# Minibinder substitutions against a sheep retroviral integrase domain

The target was the integrase catalytic domain of the Gag-Pro-Pol polyprotein from Sheep pulmonary adenomatosis virus.

Target sequence: RGLRPNHLWQTDVTHIPQFGRLKYVHVSIDTFSNFLMASLHTGESTRHCIQHLLFCFSTSGIPQTLKTDNGPGYTSRSFQRFCLSFQIHHKTGIPYNPQGQGIVERAHQRIKHQLLKQKKGNELYSPSPHNALNHALYVLNFLTLDTEGNSAAQRFWGER

Starting binder sequence: EDDFTLAELIKQLFGFLESQFRFGISSNDDAAEEVDLVVEFAEDFMRENGKPSDIDEMDDDEFVDFVMKLFNRMKEVFPKRFSR

Predicted structure:
């Protein structure tokens, strides 16, 4: 749905109860490339949403537009002030609208599926939640190829 | 699992600036100068504003104000990097 990398991101929070206190998984996706960004937090407050986005900015840049649902972490005045200060146009989608938020919901499913595959393949080790998530993101961003043979990372950074 | 420190926040913002605005870091000399600039900036910022006693105890409005104060100070110190 974005016209180029960093044009439009979708961001949402999902839960992975197996991660215990770090069960709040904040996920951002660049809608042009499908490049995934995610971090673990102890909650889904505005503070946690901002910390996630600052993490994304430090590695991936700042989106022109950020689309979220109407969760309380994204609808606070503090979050609006944050977006305005970084010159991000914040858009909210209608809840349960597949055209509005479907991309990031599918991203949640891909992450959860990949984590299950890693757990089955490595039963003797119990990696930290951060290591498990980082490994899943590496697979999904760099090893999974589209029909043209390109990874999400190749589409995001434009190296062909 | 711990919340990040002021120094880590500055590193995240500075890294973001490098990725978006291209500081022109190209060699080891440029990289060393950028680290010194970040440390000097952090020391100056804390001298002017006081070191926050605990970022974790800030409420959301205080946290956003803190991040914005830091970011605006960076724009003042590095104006040519933010002229876009």
């Amino acid at each position: 749905r974005g016209l180029r990398p960093n044009h439009l991101w979708q961001t949402d929070v999902t839960h992975i109860p197996q991660f215990g206190r770090l069960k709040y998984v904040h996920v951002s996706i660049d809608t042009f490339s499908n490049f995934l960004m995610a971090s673990l937090h102890t909650g889904e407050s505005t503070r946690h949403c901002i910390q996630h986005l600052l993490f994304c900015f430090s590695t991936s840049g700042i989106p022109q537009t950020l689309k979220t649902d109407n969760g309380p972490g994204y609808t606070s005045r503090s979050f609006q002030r944050f977006c305005l200060s970084f010159q991000i146009h914040h858009k909210t989608g209608i809840p349960y609208n597949p055209q509005g938020q479907g991309i990031v919901e599918r991203a949640h499913q891909r992450i959860k599926h990949q984590l299950l595959k890693q757990k089955k393949g490595n039963e003797l080790y119990s990696p930290s939640p951060h290591n498990a998530l980082n490994h899943a993101l590496y697979v999904l961003n760099f090893l999974t190829l589209d029909t043209e043979g390109n990874s999400a990372a190749q589409r995001f950074w434009g190296e062909r | 699992e711990d919340d990040f420190t002021l120094a880590e926040l500055i590193k995240q913002l500075f890294g973001f600036l490098e990725s978006q605005f291209r500081f022109g870091i190209s060699s080891n000399d440029d990289a060393a100068e950028e680290v010194d600039l970040v440390v000097e900036f952090a020391e100056d910022f804390m001298r002017e504003n006081g070191k926050p006693s605990d970022i974790d105890e800030m409420d959301d409005d205080e946290f956003v104000d803190f991040v914005m104060k830091l970011f605006n100070r960076m724009k003042e110190v590095f104006p040519k990097r933010f002229s876009r």

All structures and binding changes described here were computational predictions, not experimental observations.

## Trial 1: D3I, D61S, F63A, M68K

D3I in the binder's N-terminal loop, together with D61S, F63A and M68K in helix 3, made predicted binding weaker. Neither the starting design nor this variant could be placed reliably on the target, so no contacts were available to explain the difference. The starting design remained the reference, the best design so far.

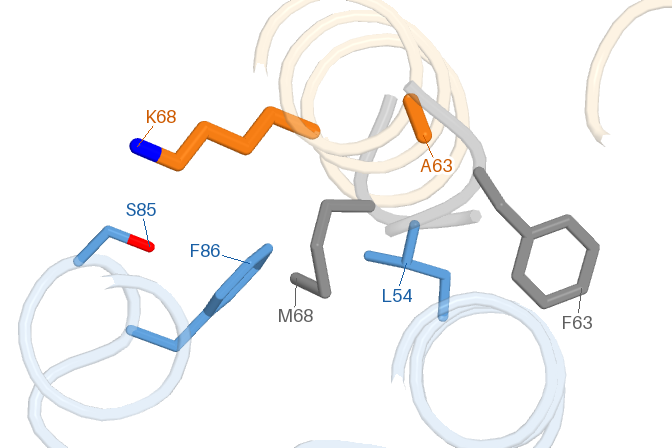
M68K and F63A near the target's Leu54, Ser85 and Phe86, with the old binder overlaid on the new pose, old side chains in gray, new ones in orange and target residues in blue. In every panel, a dashed line is a polar contact in that particular model; the text follows the consensus of the predictions, so the two can differ.

## Trial 2: L13Y, G15T, S19Y, M58E

With L13Y, G15T and S19Y in helix 1 and M58E in the loop before helix 3, predicted binding was essentially unchanged. None of the new side chains touched the target consistently, which may be why even two added aromatic rings mattered so little. The substitutions were not kept.

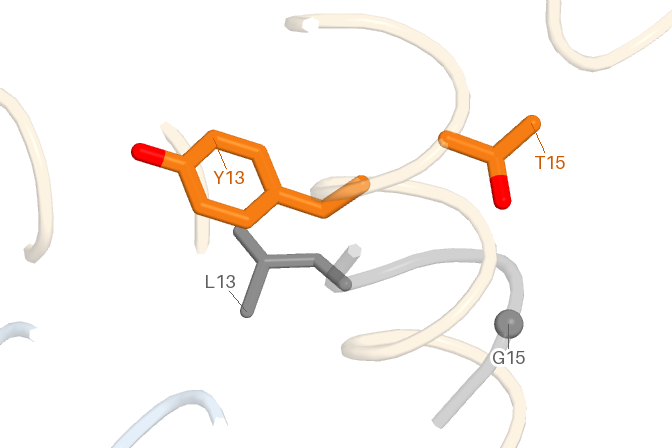
L13Y and G15T, with the old binder overlaid on the new pose and no target residue near enough to draw.

## Trial 3: F4Y, D56N, D61N, F71L

The loop substitutions F4Y and D56N, combined with D61N and F71L in helix 3, gave much stronger predicted binding. A credible pose emerged where the reference had none. The binder's Tyr4 lay against the target's Gln51, and its Asn56 grazed the target's Arg47 and Gln51. From helix 3, Asn61 hydrogen-bonded to the target's Arg81, while Leu71 rested on the target's Phe86.

Leucine is a natural nonpolar partner for an aromatic ring, and asparagine can hydrogen-bond without carrying a charge. No single substitution could be credited, however. All four were carried into the new reference.

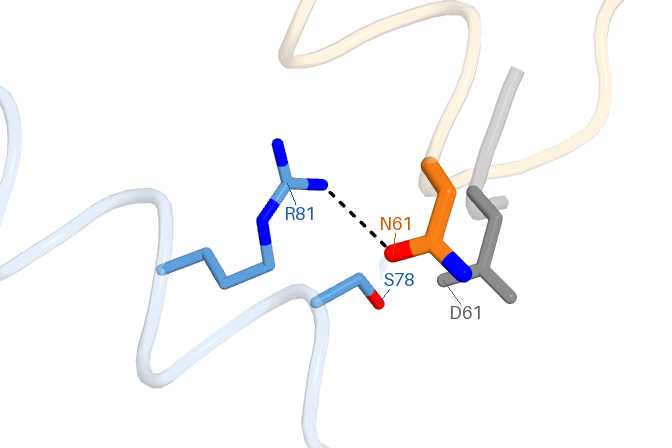
D61N beside the target's Ser78 and Arg81.

## Trial 4: D2H, Q12K, F63T

Predicted binding became much weaker with D2H in the N-terminal loop, Q12K in helix 1 and F63T in helix 3. In the reference, the binder's Asp2 formed a salt bridge with the target's Arg21. Its Gln12 lay on the target's Leu54 and Ser58, and its Phe63 covered the target's Arg47, Ile50 and Leu54.

The variant had no dependable pose and was dropped. Removing an acid, placing a charge beside a leucine and exchanging a broad ring for a small polar group could each have contributed.

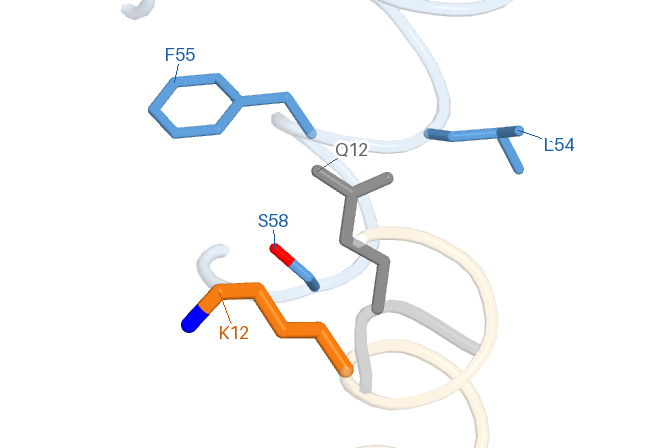
Q12K beside the target's Leu54, Phe55 and Ser58.

## Trial 5: Y4N, N56D, D59S

Three loop substitutions, Y4N, N56D and D59S, left predicted binding much weaker. The binder's Tyr4 had leaned on the target's Gln51, its Asn56 had brushed the target's Arg47 and Gln51, and its Asp59 backbone had hydrogen-bonded to that same arginine.

The variant could not be positioned with confidence. Asparagine offers less packing surface than tyrosine, a possible cost. Serine can make the same backbone bond as aspartate, so any harm at position 59 may have involved charge or loop shape. The reference stayed.

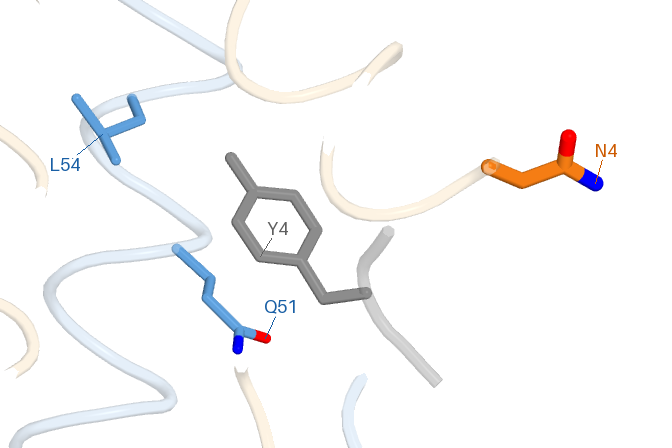
Y4N near the target's Gln51 and Leu54, with the variant superimposed on the earlier pose.

## Trial 6: G15Q, N56D, D59W, D60S

This trial paired G15Q in helix 1 with N56D and D59W in the loop and D60S at the start of helix 3, and predicted binding was far weaker. The binder's Gly15 had only skimmed the target's Ser58, but the other three positions clustered around the target's Arg47. In particular, the binder's Asp60 had formed a salt bridge with it while touching the target's Thr46.

Serine cannot supply that charge, and tryptophan may have disturbed the adjoining loop. The pose became uncertain, and the set was discarded.

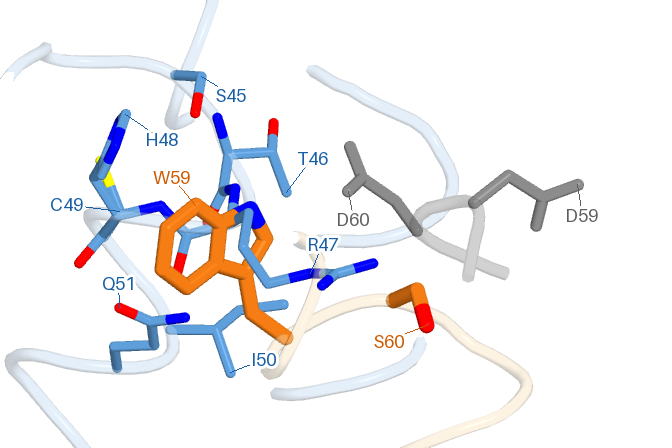
D60S and D59W near the target's Thr46, Arg47, Ile50 and Gln51, with the variant superimposed on the earlier pose.

## Trial 7: D2I, F16V, F63M

Much weaker predicted binding followed D2I in the N-terminal loop, F16V in helix 1 and F63M in helix 3. The binder's Phe16 had reached a hydrophobic patch formed by the target's Phe57, Ile62 and Phe86, while its Phe63 lay across the target's Arg47, Ile50 and Leu54.

Both replacements were nonpolar, but valine is short and methionine lacks a flat face, so the fit may have suffered. Isoleucine also could not reproduce the salt bridge to the target's Arg21. No reliable pose remained, and nothing was kept.

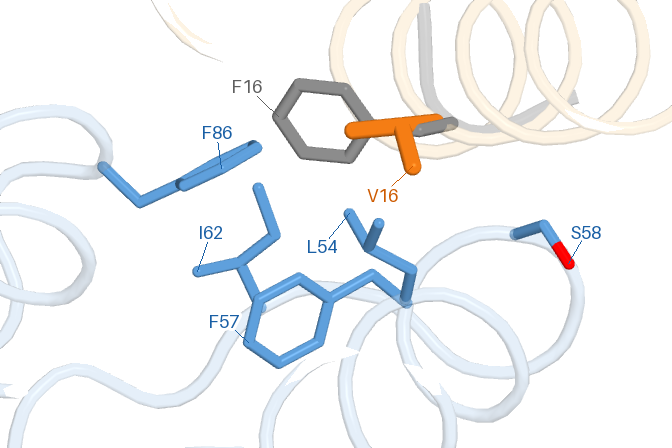
F16V among the target's Leu54, Phe57, Ser58, Ile62 and Phe86.

## Trial 8: Q12H, F16I, F23L

Q12H and F16I in helix 1, with F23L in the following loop, made predicted binding stronger. The binder's His12 kept glutamine's contacts with the target's Leu54 and Ser58 and added Phe55, plausibly because its ring offered a flatter packing surface. The binder's Ile16 still met the target's Phe57, but now touched Ser58 instead of Ile62 and Phe86.

Binder position 23 made no lasting contact before or after. The gain came despite the loss of the salt bridge between the binder's Asp2 and the target's Arg21, suggesting that this pair was dispensable. The variant became the reference.

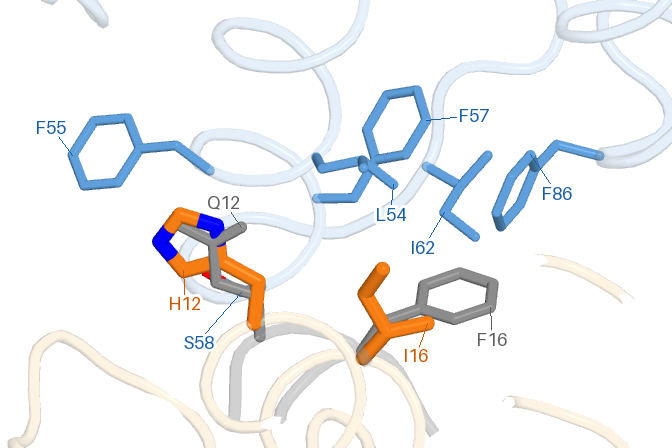
F16I and Q12H facing the target's Leu54, Phe55, Phe57, Ser58, Ile62 and Phe86.

## Trial 9: D2L, I25L, M68F

Predicted binding was much weaker after the loop substitutions D2L and I25L and the helix 3 substitution M68F. The binder's Leu2 found a new contact with the target's Leu22, position 25 stayed clear of the target, and Phe68 met the target's Ser85 and Phe86 as methionine had.

Elsewhere, the target's Leu54 exchanged the binder's His12 for its Ile16, and the binder's Gln20 reached the target's Ile62. These contacts did not explain so large a decline. The reference was retained.

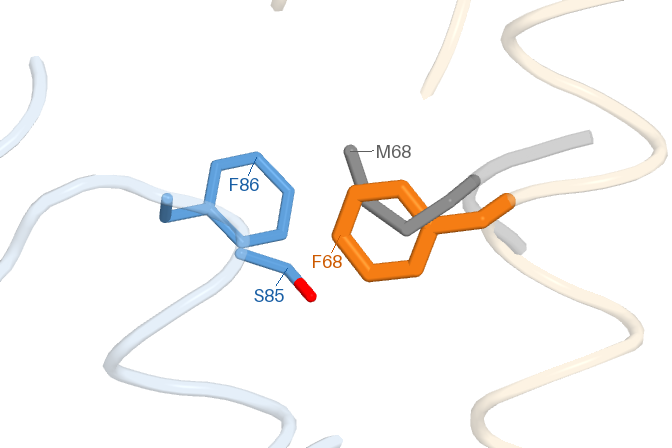
M68F against the target's Ser85 and Phe86.

## Trial 10: M58Y, D60Y, N61D, V64W

Combining M58Y in the loop with D60Y, N61D and V64W in helix 3 produced far weaker predicted binding. In the reference, the binder's Met58 backbone and Asp60 side chain held the target's Arg47. Its Asn61 hydrogen-bonded to the target's Arg81, and its Val64 sat against the target's Arg81 and Phe82.

Three large rings may have crowded this stretch, and one of them displaced a salt-bridging acid. With no trustworthy pose, the effect of N61D could not be read separately. The variant was set aside.

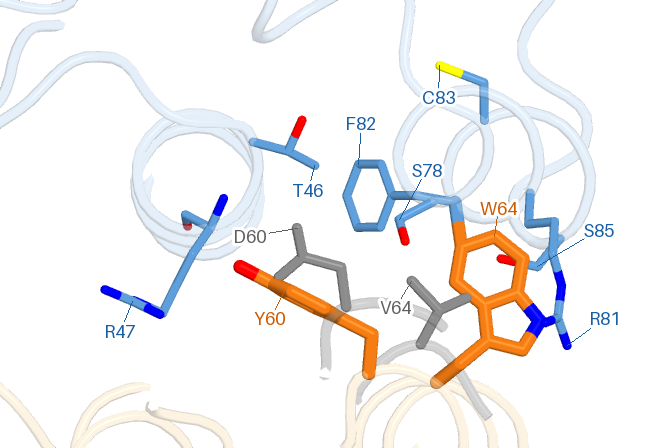
V64W and D60Y near the target's Thr46, Arg47, Ser78, Arg81 and Phe82.

## Trial 11: E8Y, H12N, G15S, D60V

E8Y, H12N and G15S in helix 1, plus D60V in helix 3, made predicted binding much weaker. Binder position 8 remained out of contact, and Ser15 settled against the target's Ser58. The binder's Asn12 also touched that serine but lacked histidine's contacts with the target's Leu54 and Phe55.

The binder's Val60 packed against the target's Thr46, Arg47 and Ser78, yet the salt bridge to Arg47 disappeared, as did the backbone bond from the binder's Asp59. A new hydrogen bond from the binder's Asn61 to the target's Ser78 apparently did not compensate. None of the substitutions was adopted.

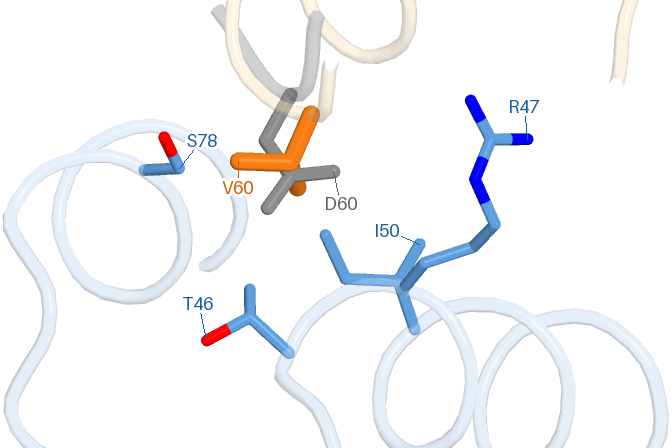
D60V beside the target's Thr46, Arg47, Ile50 and Ser78.

## Trial 12: L9N, H12Y, I25G, N61A

The variant carrying L9N and H12Y in helix 1, I25G in a loop and N61A in helix 3 had far weaker predicted binding. Its placement was unreliable, and it was dropped.

Alanine could not replace the hydrogen bond to the target's Arg81, and tyrosine may have been too long for histidine's place on the target's Leu54, Phe55 and Ser58. The binder's Leu9 had only grazed the target's Leu54, and its Ile25 had no persistent target contact, but losing these nonpolar side chains might have loosened the binder's own fold.

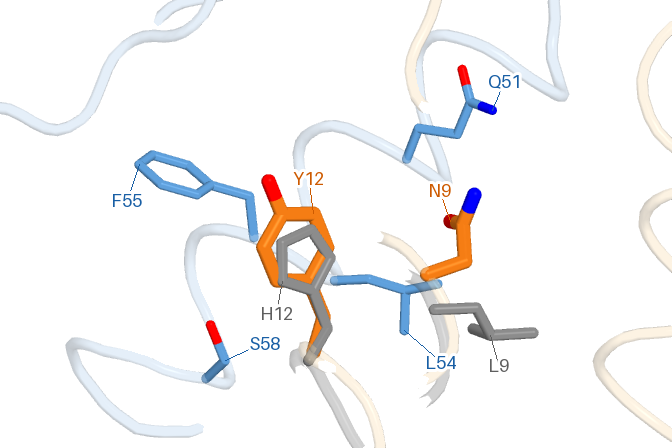
H12Y and L9N near the target's Gln51, Leu54, Phe55 and Ser58.

## Trial 13: M58I, N61L, F63R

With M58I in the loop and N61L and F63R in helix 3, predicted binding again became much weaker. The binder's Phe63 had rested on the target's Arg47 and Ile50, where another positive charge would probably be unwelcome. Leucine removed the group that hydrogen-bonded to the target's Arg81, and branched isoleucine may have altered the backbone that bonded to its Arg47. The model found no convincing pose, and the reference stood.

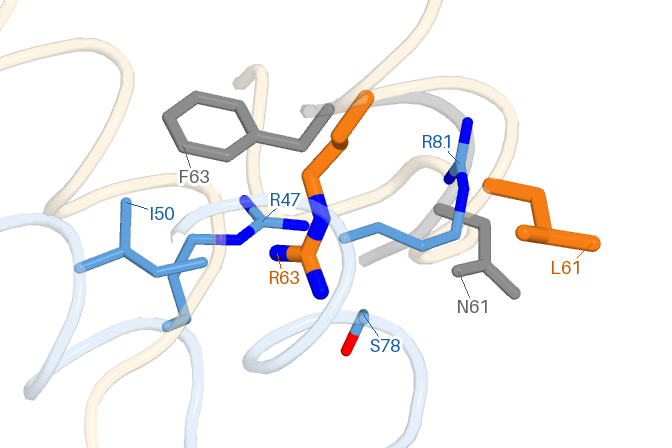
F63R and N61L near the target's Arg47, Ile50, Ser78 and Arg81, with the variant superimposed on the earlier pose.

## Trial 14: S19I, N61D, R73Y

S19I in helix 1, together with N61D and R73Y in helix 3, gave stronger predicted binding. The binder's Ile19 reached the target's Thr59, which serine had not, while position 73 remained away from the interface. Where Asn61 had hydrogen-bonded only to the target's Arg81, Asp61 formed salt bridges with the target's Arg77 and Arg81, a hydrogen bond to Ser78 and a backbone hydrogen bond to Arg81.

An acid suits such a basic patch, but it was not sufficient by itself: aspartate had also been present in the starting design and in trial 10. Its benefit probably depended on the surrounding interface being intact. All three substitutions entered the reference.

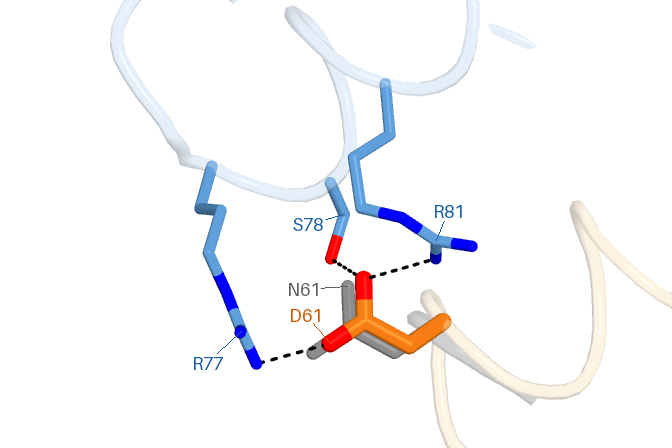
N61D beside the target's Arg77, Ser78 and Arg81.

## Trial 15: A7E, E18K, L71Y

Predicted binding held about level with A7E and E18K in helix 1 and L71Y in helix 3. Neither helix 1 position engaged the target before or after its change in charge. The binder's Tyr71 lay on the target's Phe86 as leucine had, suggesting room for either shape, and its Val64 picked up a contact with the target's Arg81. With no clear gain, the reference was unchanged.

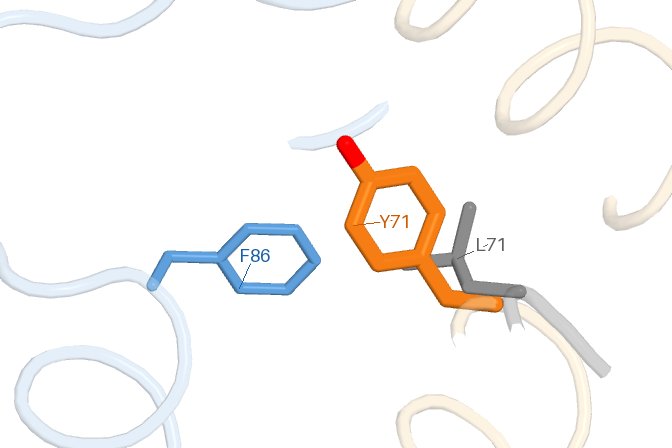
L71Y against the target's Phe86.

## Trial 16: E1L, D61A, F63I

E1L at the N-terminus, with D61A and F63I in helix 3, left predicted binding far weaker. The binder's Glu1 had touched the target's Thr42 and formed a salt bridge with its Arg21. Leucine and alanine removed the charges that paired with the target's Arg21, Arg77 and Arg81, while isoleucine probably covered its Arg47, Ile50 and Leu54 less well than phenylalanine. The variant lacked a well-defined pose and was not kept.

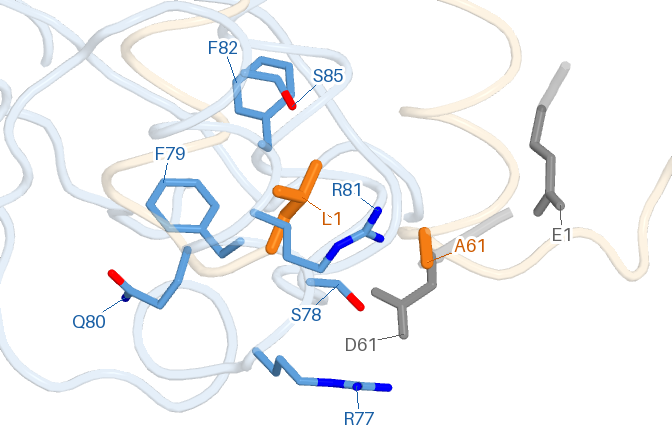
E1L and D61A, with the target's Arg77, Ser78, Arg81 and Phe82 drawn and the variant superimposed on the earlier pose.

## Trial 17: E1L, H12N, I16V, D65E

Much weaker predicted binding resulted from E1L at the N-terminus, H12N and I16V in helix 1, and D65E in helix 3. The binder's Leu1 let go of the target's Arg21 and Thr42, and its Asn12 again kept only the target's Ser58. Its Val16 retained isoleucine's contacts with the target's Phe57 and Ser58.

The binder's Glu65 lost aspartate's salt bridge to the target's Arg81 despite having the same charge, suggesting that side-chain length mattered. The binder's Met68 also left the target's Phe86. The reference was kept.

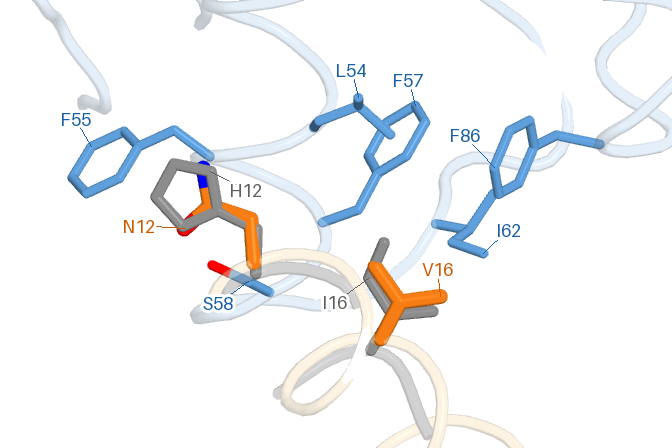
I16V and H12N facing the target's Leu54, Phe55, Phe57 and Ser58.

## Trial 18: L9G, D60L, F63A

L9G in helix 1, alongside D60L and F63A in helix 3, made predicted binding much weaker. Leucine could not maintain the salt bridge to the target's Arg47, and alanine offered little surface to the target's Ile50 and Leu54. Glycine gave up a marginal contact with the target's Leu54 and may have destabilized helix 1. No pose could be assigned with confidence, and the variant was discarded.

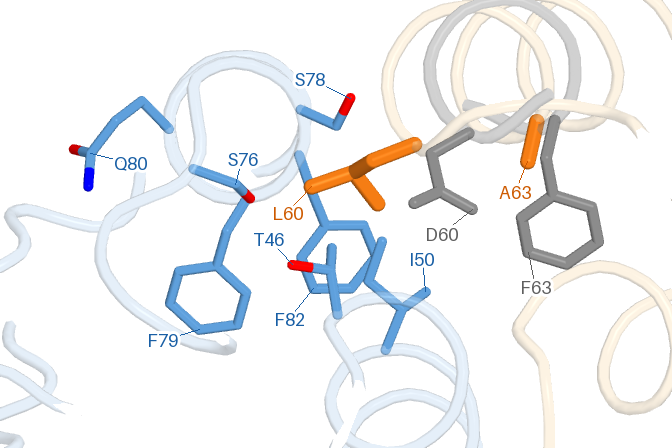
D60L and F63A, with the target's Thr46, Ile50, Ser78 and Phe82 drawn and the variant superimposed on the earlier pose.

## The final design

The best design came from trial 14, with a confidently modelled interface and much stronger predicted binding than the start. It carried F4Y, Q12H, F16I, S19I, F23L, D56N, F71L and R73Y, with position 61 restored to its original aspartate.

Final binder sequence: EDDYTLAELIKHLFGILEIQFRLGISSNDDAAEEVDLVVEFAEDFMRENGKPSDINEMDDDEFVDFVMKLLNYMKEVFPKRFSR

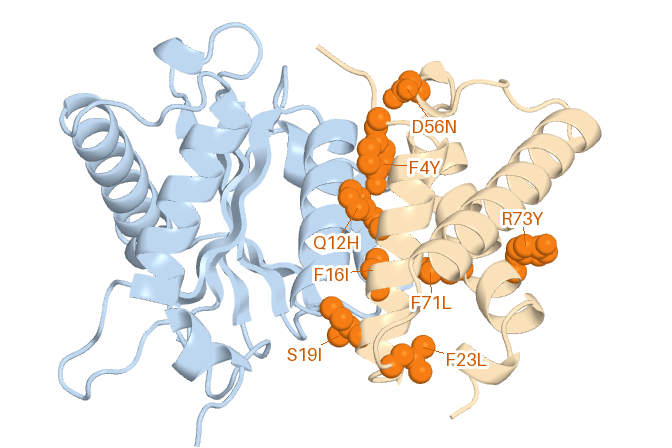
The final complex, with the target in pale blue, the binder in pale orange and side chains that differ from the start as orange spheres.

## What the target wants from a binder

The predictions favored short acidic side chains facing the target's arginines, although no substitution was tested alone. The binder's Asp60 paired with the target's Arg47, which was also held by the backbone of binder residues 55, 58 and 59. The binder's Asp61 engaged the target's Arg77 and Arg81, its Asp65 added to the hold on Arg81, and its Glu1 reached the target's Arg21. Asparagine was workable at binder position 61.

Beside these charges, the predictions favored well-fitted nonpolar packing. The binder's Phe63 covered the target's Ile50 and Leu54, and every variant replacing it had weaker predicted binding. Binder residues Val64, Val67, Met68 and Leu71 extended that surface across the target's Phe82 and Phe86, with tyrosine tolerated at 71. On helix 1, a compact ring at 12 and isoleucines at 16 and 19 suited the target's stretch from Leu54 to Thr59, while the binder's Tyr4 rested on the target's Gln51.

The predictions argued against removing the acid at binder position 60, making 61 nonpolar, replacing Phe63, shortening 12 to asparagine, lengthening Asp65 or crowding bulky rings around the start of helix 3.